Q: What chemical problem does this site on a bacterial adenine-specific DNA methyltransferase pose?

A: Much of it is loops, where charged side chains and exposed backbone lie beside nonpolar patches. A binder must cover those patches while satisfying the polar groups around them. All structures and binding effects here are computed, not measured.

Q: The target sequence is: MSVFVRQNGNICPFNTADSWVILSDIERSIKEKIERIGTPLKDWDIQINYGIKTGFNEAFIIDGAKRKELIEQDPKSDEIIRPILRGRDIKRYGYDFADLWLINTHNGIKEKGIKPINIKDYPAIKKHLDGYWKEIEKRADQGITPYNLRNCAYMEDFFKQKIVWKAVGRNLAFSLLEEGSFITAPASFITSNQNLYLLGFLCSSFAKYYILNNSDTTGAGDVMLNIQSLSSIPIPIPDKNEQITKLVQQIIDDKSKVESTIKLESKINEIVNDLYGFTKEEIAFIDSQ

The starting minibinder, our first baseline, is: MTQEEEHKYFDEFFKLRFKFIKKYGVSDEEVIDFLDDLMNDFDGDPEDLEEELAEFFEKRLES

Computed backbone of the complex, before any changes:
């Protein structure tokens, strides 16, 4: 396999300090198929966003015991307390909920007529936050009052079903997260009408290969999955006969029962490889990476 | 902030954090998780976090 630098379709000698990408013939064939057959996620009808940042988590991210206490003091507290995951809580086709809850004293969305939370409407939460007044008052990451979270233009998207992932990790992990559950930045999420189909692709051997070859990595092999990196991934638009959605639903169901999903995931990989038209040699190369 | 401005704001934190992970060759998953928490909990702009990150990693090298 030859090492070379491409310029205008010709092989040119360049020193490595110029940061040119050098691809073997098989790697070039794989990349060409992916980019011709897939549509970059940025061109899909989807939204990709970062999780919530509070500026002072001790006050705004509470455990289940504190949540229960606040709801007992005032049942209205339940209206704005939402479950939240950290990046570390996100697993492949699942997550480990750590009994953490966001006090979503959001700052509203002006262009949508959504008013900021008025803390006076939530006396138990106000009393809780008053115990942190010294810290939250100074917070740069606040809304119209120190009780309010910073502005979030996409706050409503947390109330949709979403695909979530950890921003940096050695083991790429994507999962489905239900409506009304939140995540902390830098964990990120996709909202779409094609969540199960996309989840299957993102968890596939293809996605691992593409991400590792087209994203920044650490010296230890950890991958940076920022929004820009993820939005460039070319995925084929589903037709009405696609089978990945059903397989993904079965995987999620089997994971909830702590059953093996290896055969279902292997079937998804076969379908993905067929969609890009990979040869047996190309599949072996992808799987060896 | 618009959605685009929010993305740029978070991207700067992400880049700063990743810069230190690469510079110090971090591979410990617990350290990476701690950096996620630190970035998320930090109040202010990315450039204000840089000194805190430098102190954290220098102390880690000494231990």

Swaps are always in the binder. What does E6I do in round one?

A: E6, in helix 1, forms a salt bridge with target R150, hydrogen-bonds to the A153 backbone and lies against C152 and Y154. The swap comes out far behind in the prediction. No reliable pose emerges, so perhaps this design needs those polar links.

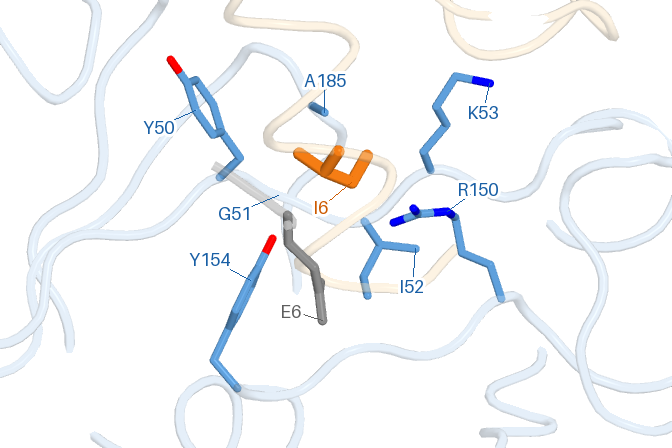
E6I overlaid on the earlier pose near target R150 and Y154, with the old side chain gray, the new one orange and target residues blue. In every panel, a dashed line is a polar contact in that particular model; a bond that most other predictions lack is treated as absent in the text.

Q: What about F10L?

A: F10 rests against target Y50, K53 and A185. Predicted affinity is essentially unchanged, and the baseline stays. Leucine loses A185 but keeps Y50 and K53, suggesting that a smaller hydrophobic group can serve.

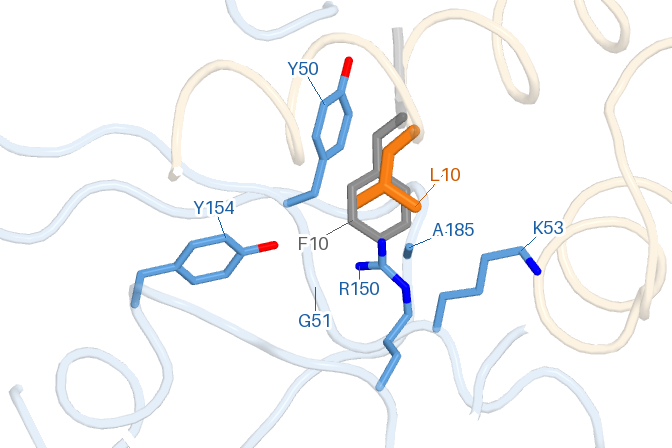
F10L beside target Y50, K53 and A185.

Q: And Y9Q+D41A?

A: Y9 hydrogen-bonds to target D141 and leans on R150, while D41, in helix 2, bonds to the N57 backbone. The pair comes out behind in the prediction. Q9 hydrogen-bonds to R150, but A41 only grazes G55 and N57. Losing the aspartate's bond may be the cost, though neither swap is isolated.

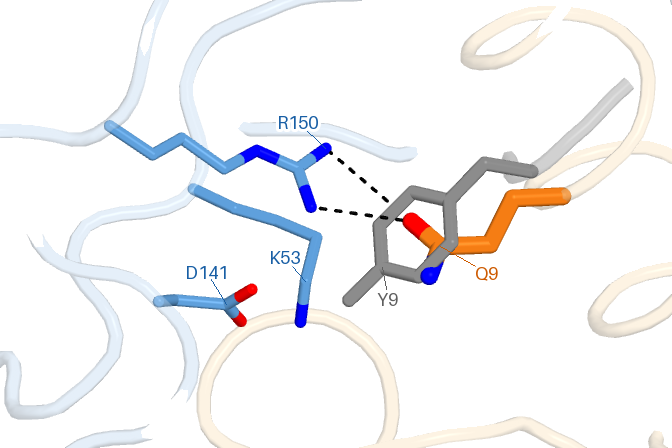
Y9Q near target K53, D141 and R150.

Q: How does Y9Q+D43S fare?

A: Y9 has those same partners. D43, in a binder loop, touches target G55, R139 and A140 and bonds to the backbone of A140 and D141, close to D141's negative charge. This pair is expected to enhance affinity and becomes the baseline. Q9 again bonds to R150, and S43 keeps the A140 bond. Relief of charge repulsion is plausible, but the credit belongs to the pair.

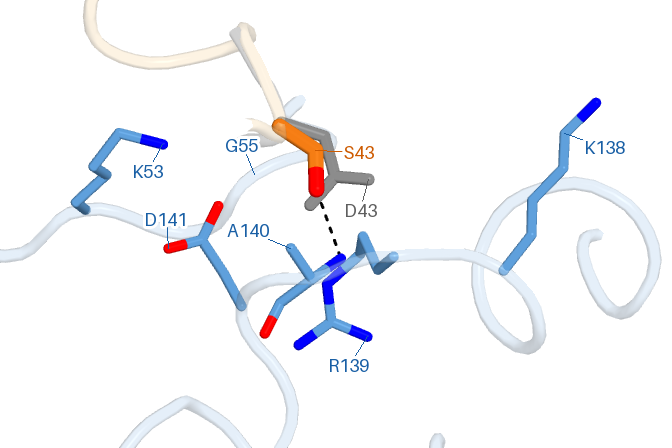
D43S beside target R139, A140 and D141.

Q: What happens with S43V?

A: S43 touches target R139 and hydrogen-bonds to the A140 backbone. Valine is expected to reduce affinity sharply. It merely brushes K138, R139 and A140. Serine and aspartate can both bond to this backbone through their side chains, and valine's inability to do so probably matters.

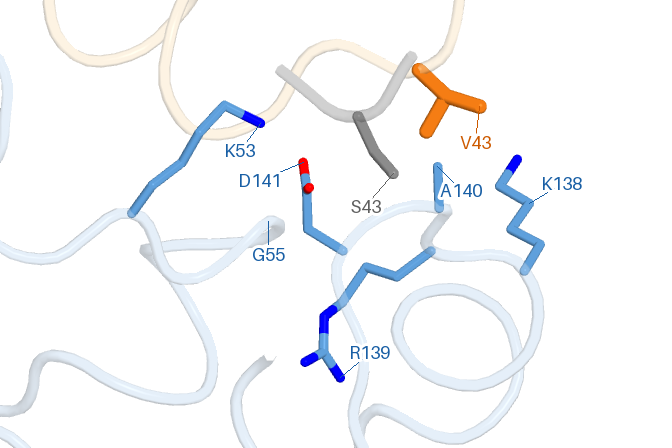
S43V beside target K138, R139 and A140.

Q: What does D36W+N40K+D41L do?

A: All sit in helix 2. D36 contacts target P186, N40 bonds to the backbone of I52, G55 and A185, and D41 bonds to that of N57. In the prediction the variant falls far behind. Its placement is uncertain, so blame is hard to assign, but bulkier residues may not fit against these loops.

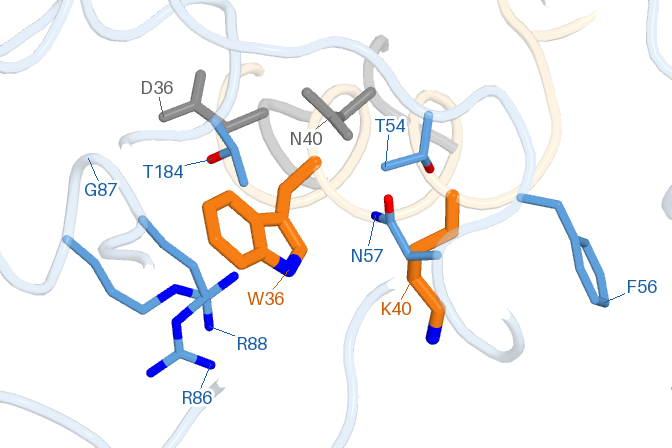
N40K and D36W overlaid on the earlier pose near target N57, R88 and T184.

Q: And Q3F+K22H+M39L?

A: Q3 hydrogen-bonds to target Q47 and N49, K22 pairs with D216 and touches T218, and M39 contacts P186. A large reduction in affinity is expected. F3 meets I227, H22 bonds to the G219 backbone, and L39 hardly reaches K53. These new contacts apparently cannot replace the lost ones.

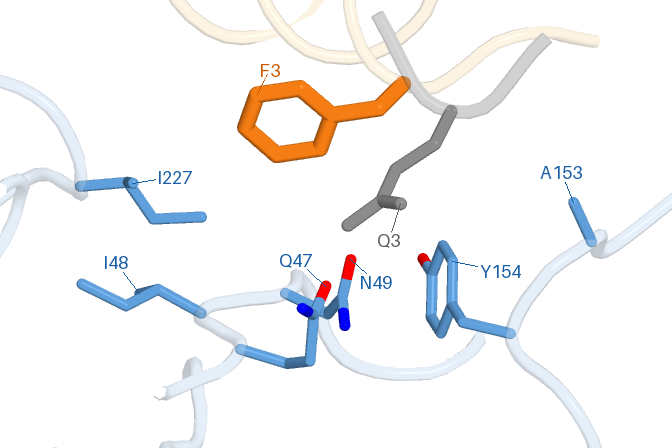
Q3F near target Q47, N49 and I227.

Q: What about F14L?

A: F14, midway along helix 1, nestles among target Y50, A167, V168, P186, M224, L225 and N226. Leucine comes out ahead in the prediction and is carried forward. It retains Y50, A167, P186 and N226, and binder I32 gains contact with target D222. A smaller side chain may let the helices settle better, though the contacts alone do not explain the gain.

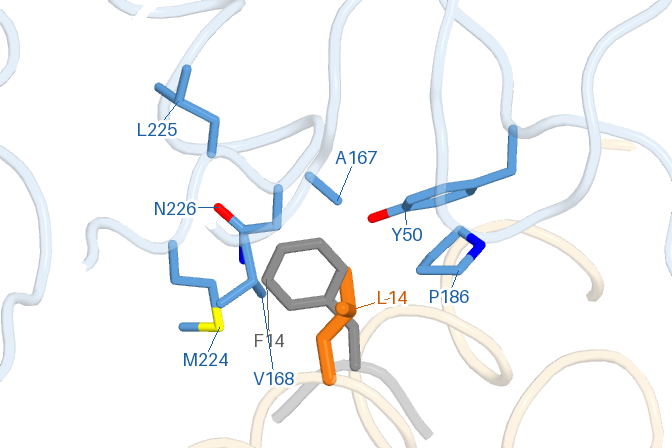
F14L among target Y50, A167, P186 and N226.

Q: How does S27A+D37F+N40Q go?

A: The backbone of S27, in a binder loop, bonds to target R170. D37 forms a salt bridge with R88, and N40 bonds to the backbone of I52, G55 and A185. The prediction puts this variant well behind. A27 and F37 find no lasting partners, while Q40 shifts toward K53, T54, G55 and N57. The lost bridge and rearranged bonds could both contribute.

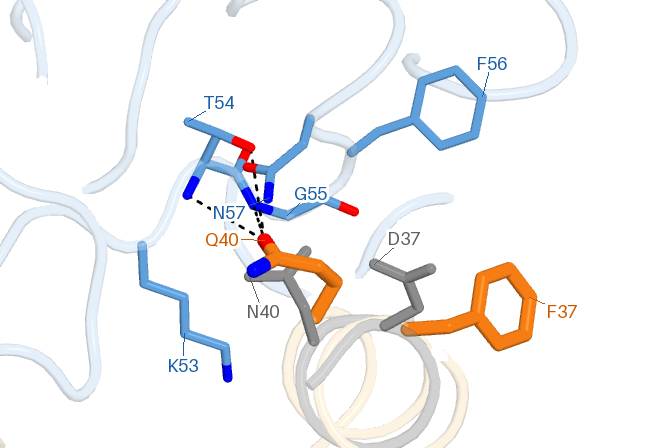
N40Q and D37F, with the old binder overlaid on the new pose, near target T54, G55 and N57.

Q: And F10E+R17K+N40R?

A: F10 contacts target Y50, K53 and A185, R17 lies against V168, and N40 has its bonds to the target backbone. Together the swaps are expected to reduce affinity. E10 forms salt bridges with K53 and R150, K17 keeps V168, and R40 only rests against N57. The new charge pairs seem not to repay the lost nonpolar cover and hydrogen bonds.

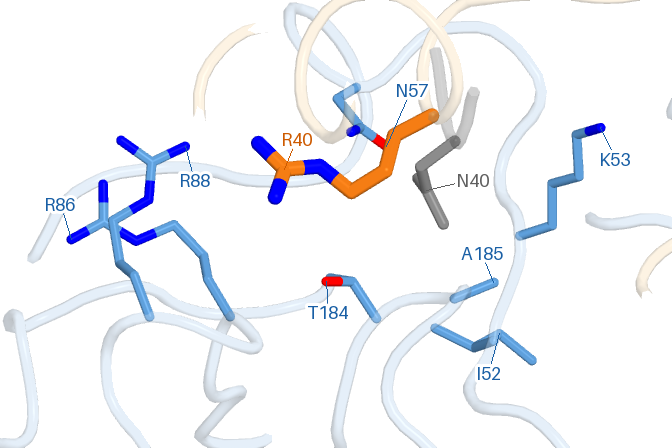
N40R near target I52, N57 and A185.

Q: What does F42I change?

A: F42, in the loop after helix 2, bonds to target K53 through its own backbone. Isoleucine comes out behind in the prediction. That bond survives, but binder N40 loses its bond to target I52, and binder D41 its packing against target N57. The ring may help position its neighbours.

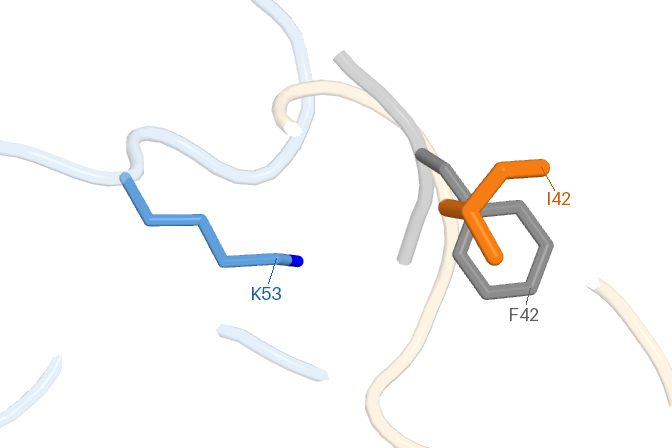
F42I beside target K53.

Q: What about E6I+S27E+F34E?

A: E6 now pairs with target R150 and touches Y154, S27 bonds through its backbone to R170, and F34 just skims R88. The combination is expected to enhance affinity and becomes the baseline. I6 lies against C152 and Y154, while E27 and E34 keep their predecessors' contacts. Binder M1 gains backbone bonds to target N151 and A153. Since E6I alone fared badly in round one, its effect seems to depend on the surrounding sequence. Added negative charge near the target's arginines may help, but no swap is isolated.

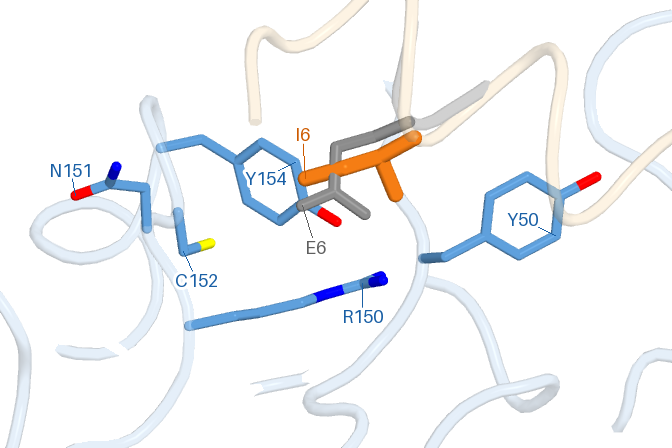
E6I beside target R150, C152 and Y154.

Q: How does F18V+L35V fare?

A: F18 spans target V168, D216, T217, T218, V223 and M224, whereas L35 has no regular target partner. The prediction places the pair behind. V18 reaches only M224, V35 stays clear of the target, and binder K22 loses its bridge to target D216. Valine is probably too small for this patch, though L35V could affect the binder's fold.

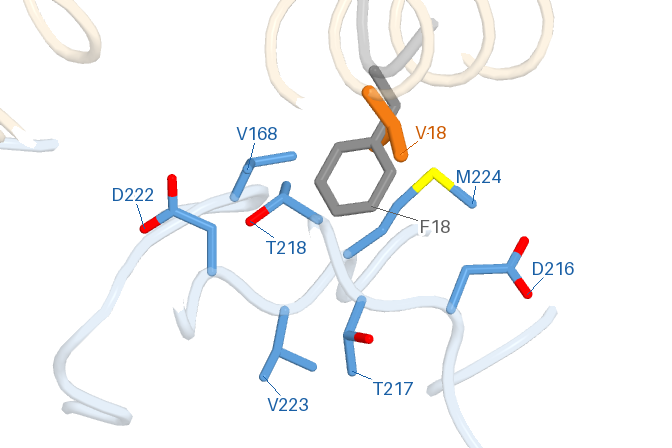
F18V near target V168, T218 and M224.

Q: And F10L on this baseline?

A: F10 now touches target P186 as well as Y50, K53 and A185. The variant comes out about level in the prediction, so F10 stays. Leucine keeps only Y50, which suggests that this is the contact that counts.

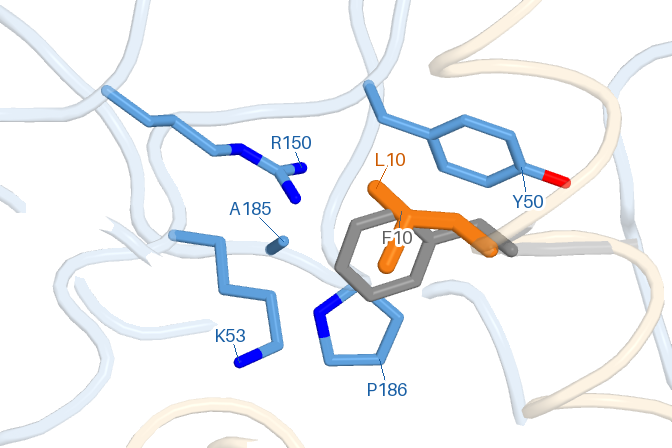
F10L near target Y50, K53 and P186.

Q: What does D36A do?

A: D36 sits against target P186. Alanine is expected to reduce affinity greatly. The binder adopts a different pose, with A36 against V168. Aspartate may help set the orientation of helix 2, although its modest contact does not explain so large an effect.

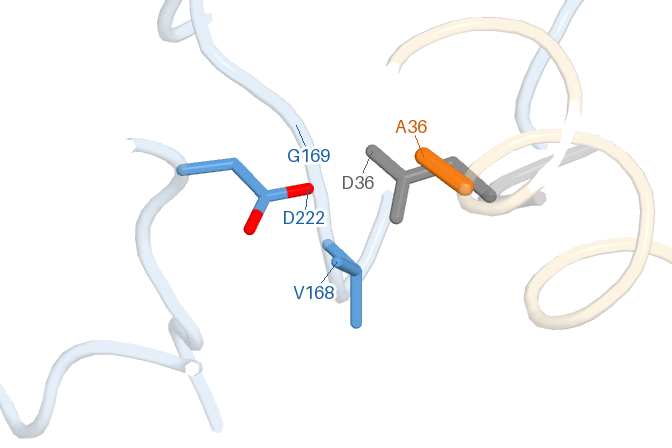
D36A, with the old binder overlaid on the new pose, near target V168, G169 and D222.

Q: What about F18V+E29S+E62K?

A: F18 covers the patch around target V168 and M224. E29 forms a salt bridge with R170 and a hydrogen bond with N171, while E62, in helix 3, makes no consistent contact. This set comes out behind in the prediction. V18 again reaches only M224, and neither S29 nor K62 engages the target. Lost packing and the lost bridge are both plausible causes.

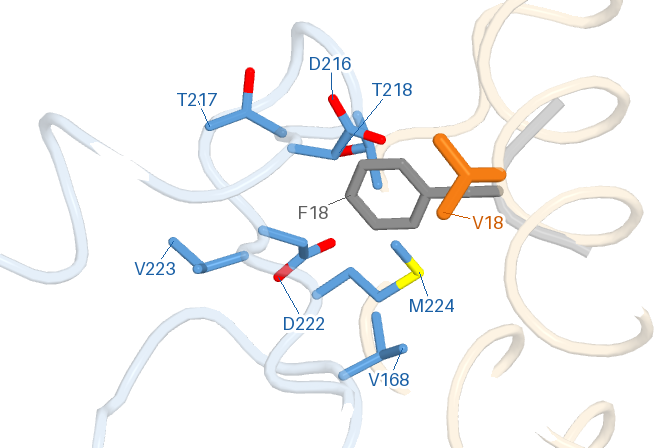
F18V beside target V168, V223 and M224.

Q: And L14F+F18Y?

A: L14 contacts target Y50, A167, P186, M224 and N226, with F18 covering its neighbouring patch. Expected affinity is much reduced. F14 keeps those partners except M224. Y18 bonds to the T217 backbone but otherwise keeps only M224, and binder K22 loses its bridge to target D216. Undoing F14L probably costs something, and the hydroxyl may pull the ring off its patch.

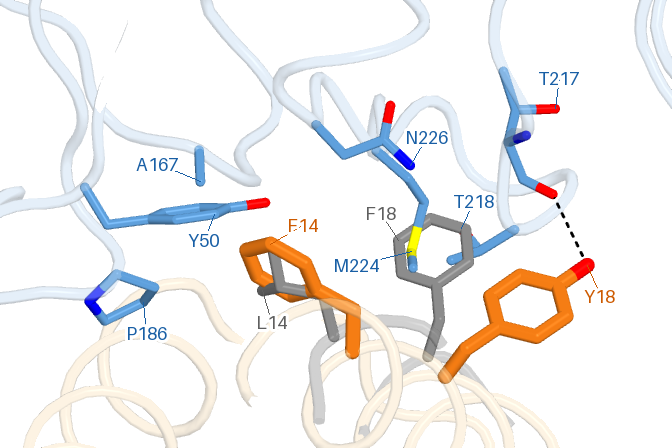
L14F and F18Y near target Y50, P186, T217 and M224.

Q: Which design is best overall?

A: The round twelve baseline, carrying E6I+Y9Q+F14L+S27E+F34E+D43S. It comes out far ahead of the start in the prediction, with a confidently modelled interface.

Its sequence is: MTQEEIHKQFDEFLKLRFKFIKKYGVEDEEVIDELDDLMNDFSGDPEDLEEELAEFFEKRLES

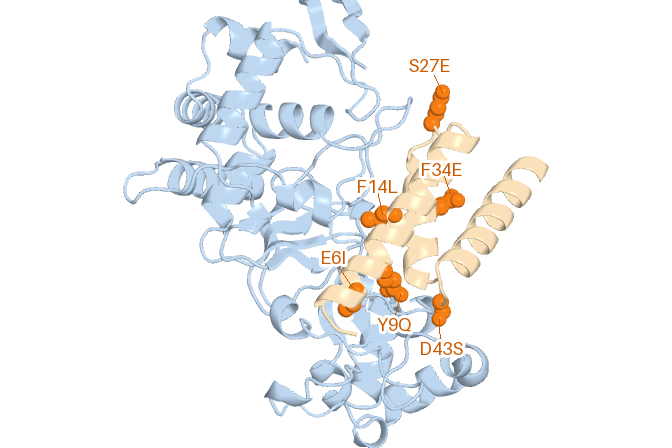
The final complex, with the target pale blue, the binder pale orange and side chains that differ from the start as orange spheres.

Q: What does this target want from a binder?

A: The predictions favor a hydrophobic face on helix 1: phenylalanine or leucine at binder position 10 against target Y50, leucine at 14 near A167 and P186, and phenylalanine at 18 across V168, T218 and M224. Isoleucine at 6 suits target C152 and Y154, but only in the later sequence context.

Around that face, they favor short polar residues, with binder D36 beside target P186 and binder N40, D41 and S43 bonding to the target's backbone, probably supported by F42. The best design also pairs binder K22, E29, D33 and D37 with target D216, R170, K166 and R88 respectively, and uses binder Q3, H7, Q9 and D11 for hydrogen bonds, though none of these is tested alone.

Single swaps argue against alanine at 36, isoleucine at 42 and valine at 43. Combined swaps suggest, less firmly, avoiding valine or tyrosine at 18, longer side chains at 40 and nonpolar ones at 41.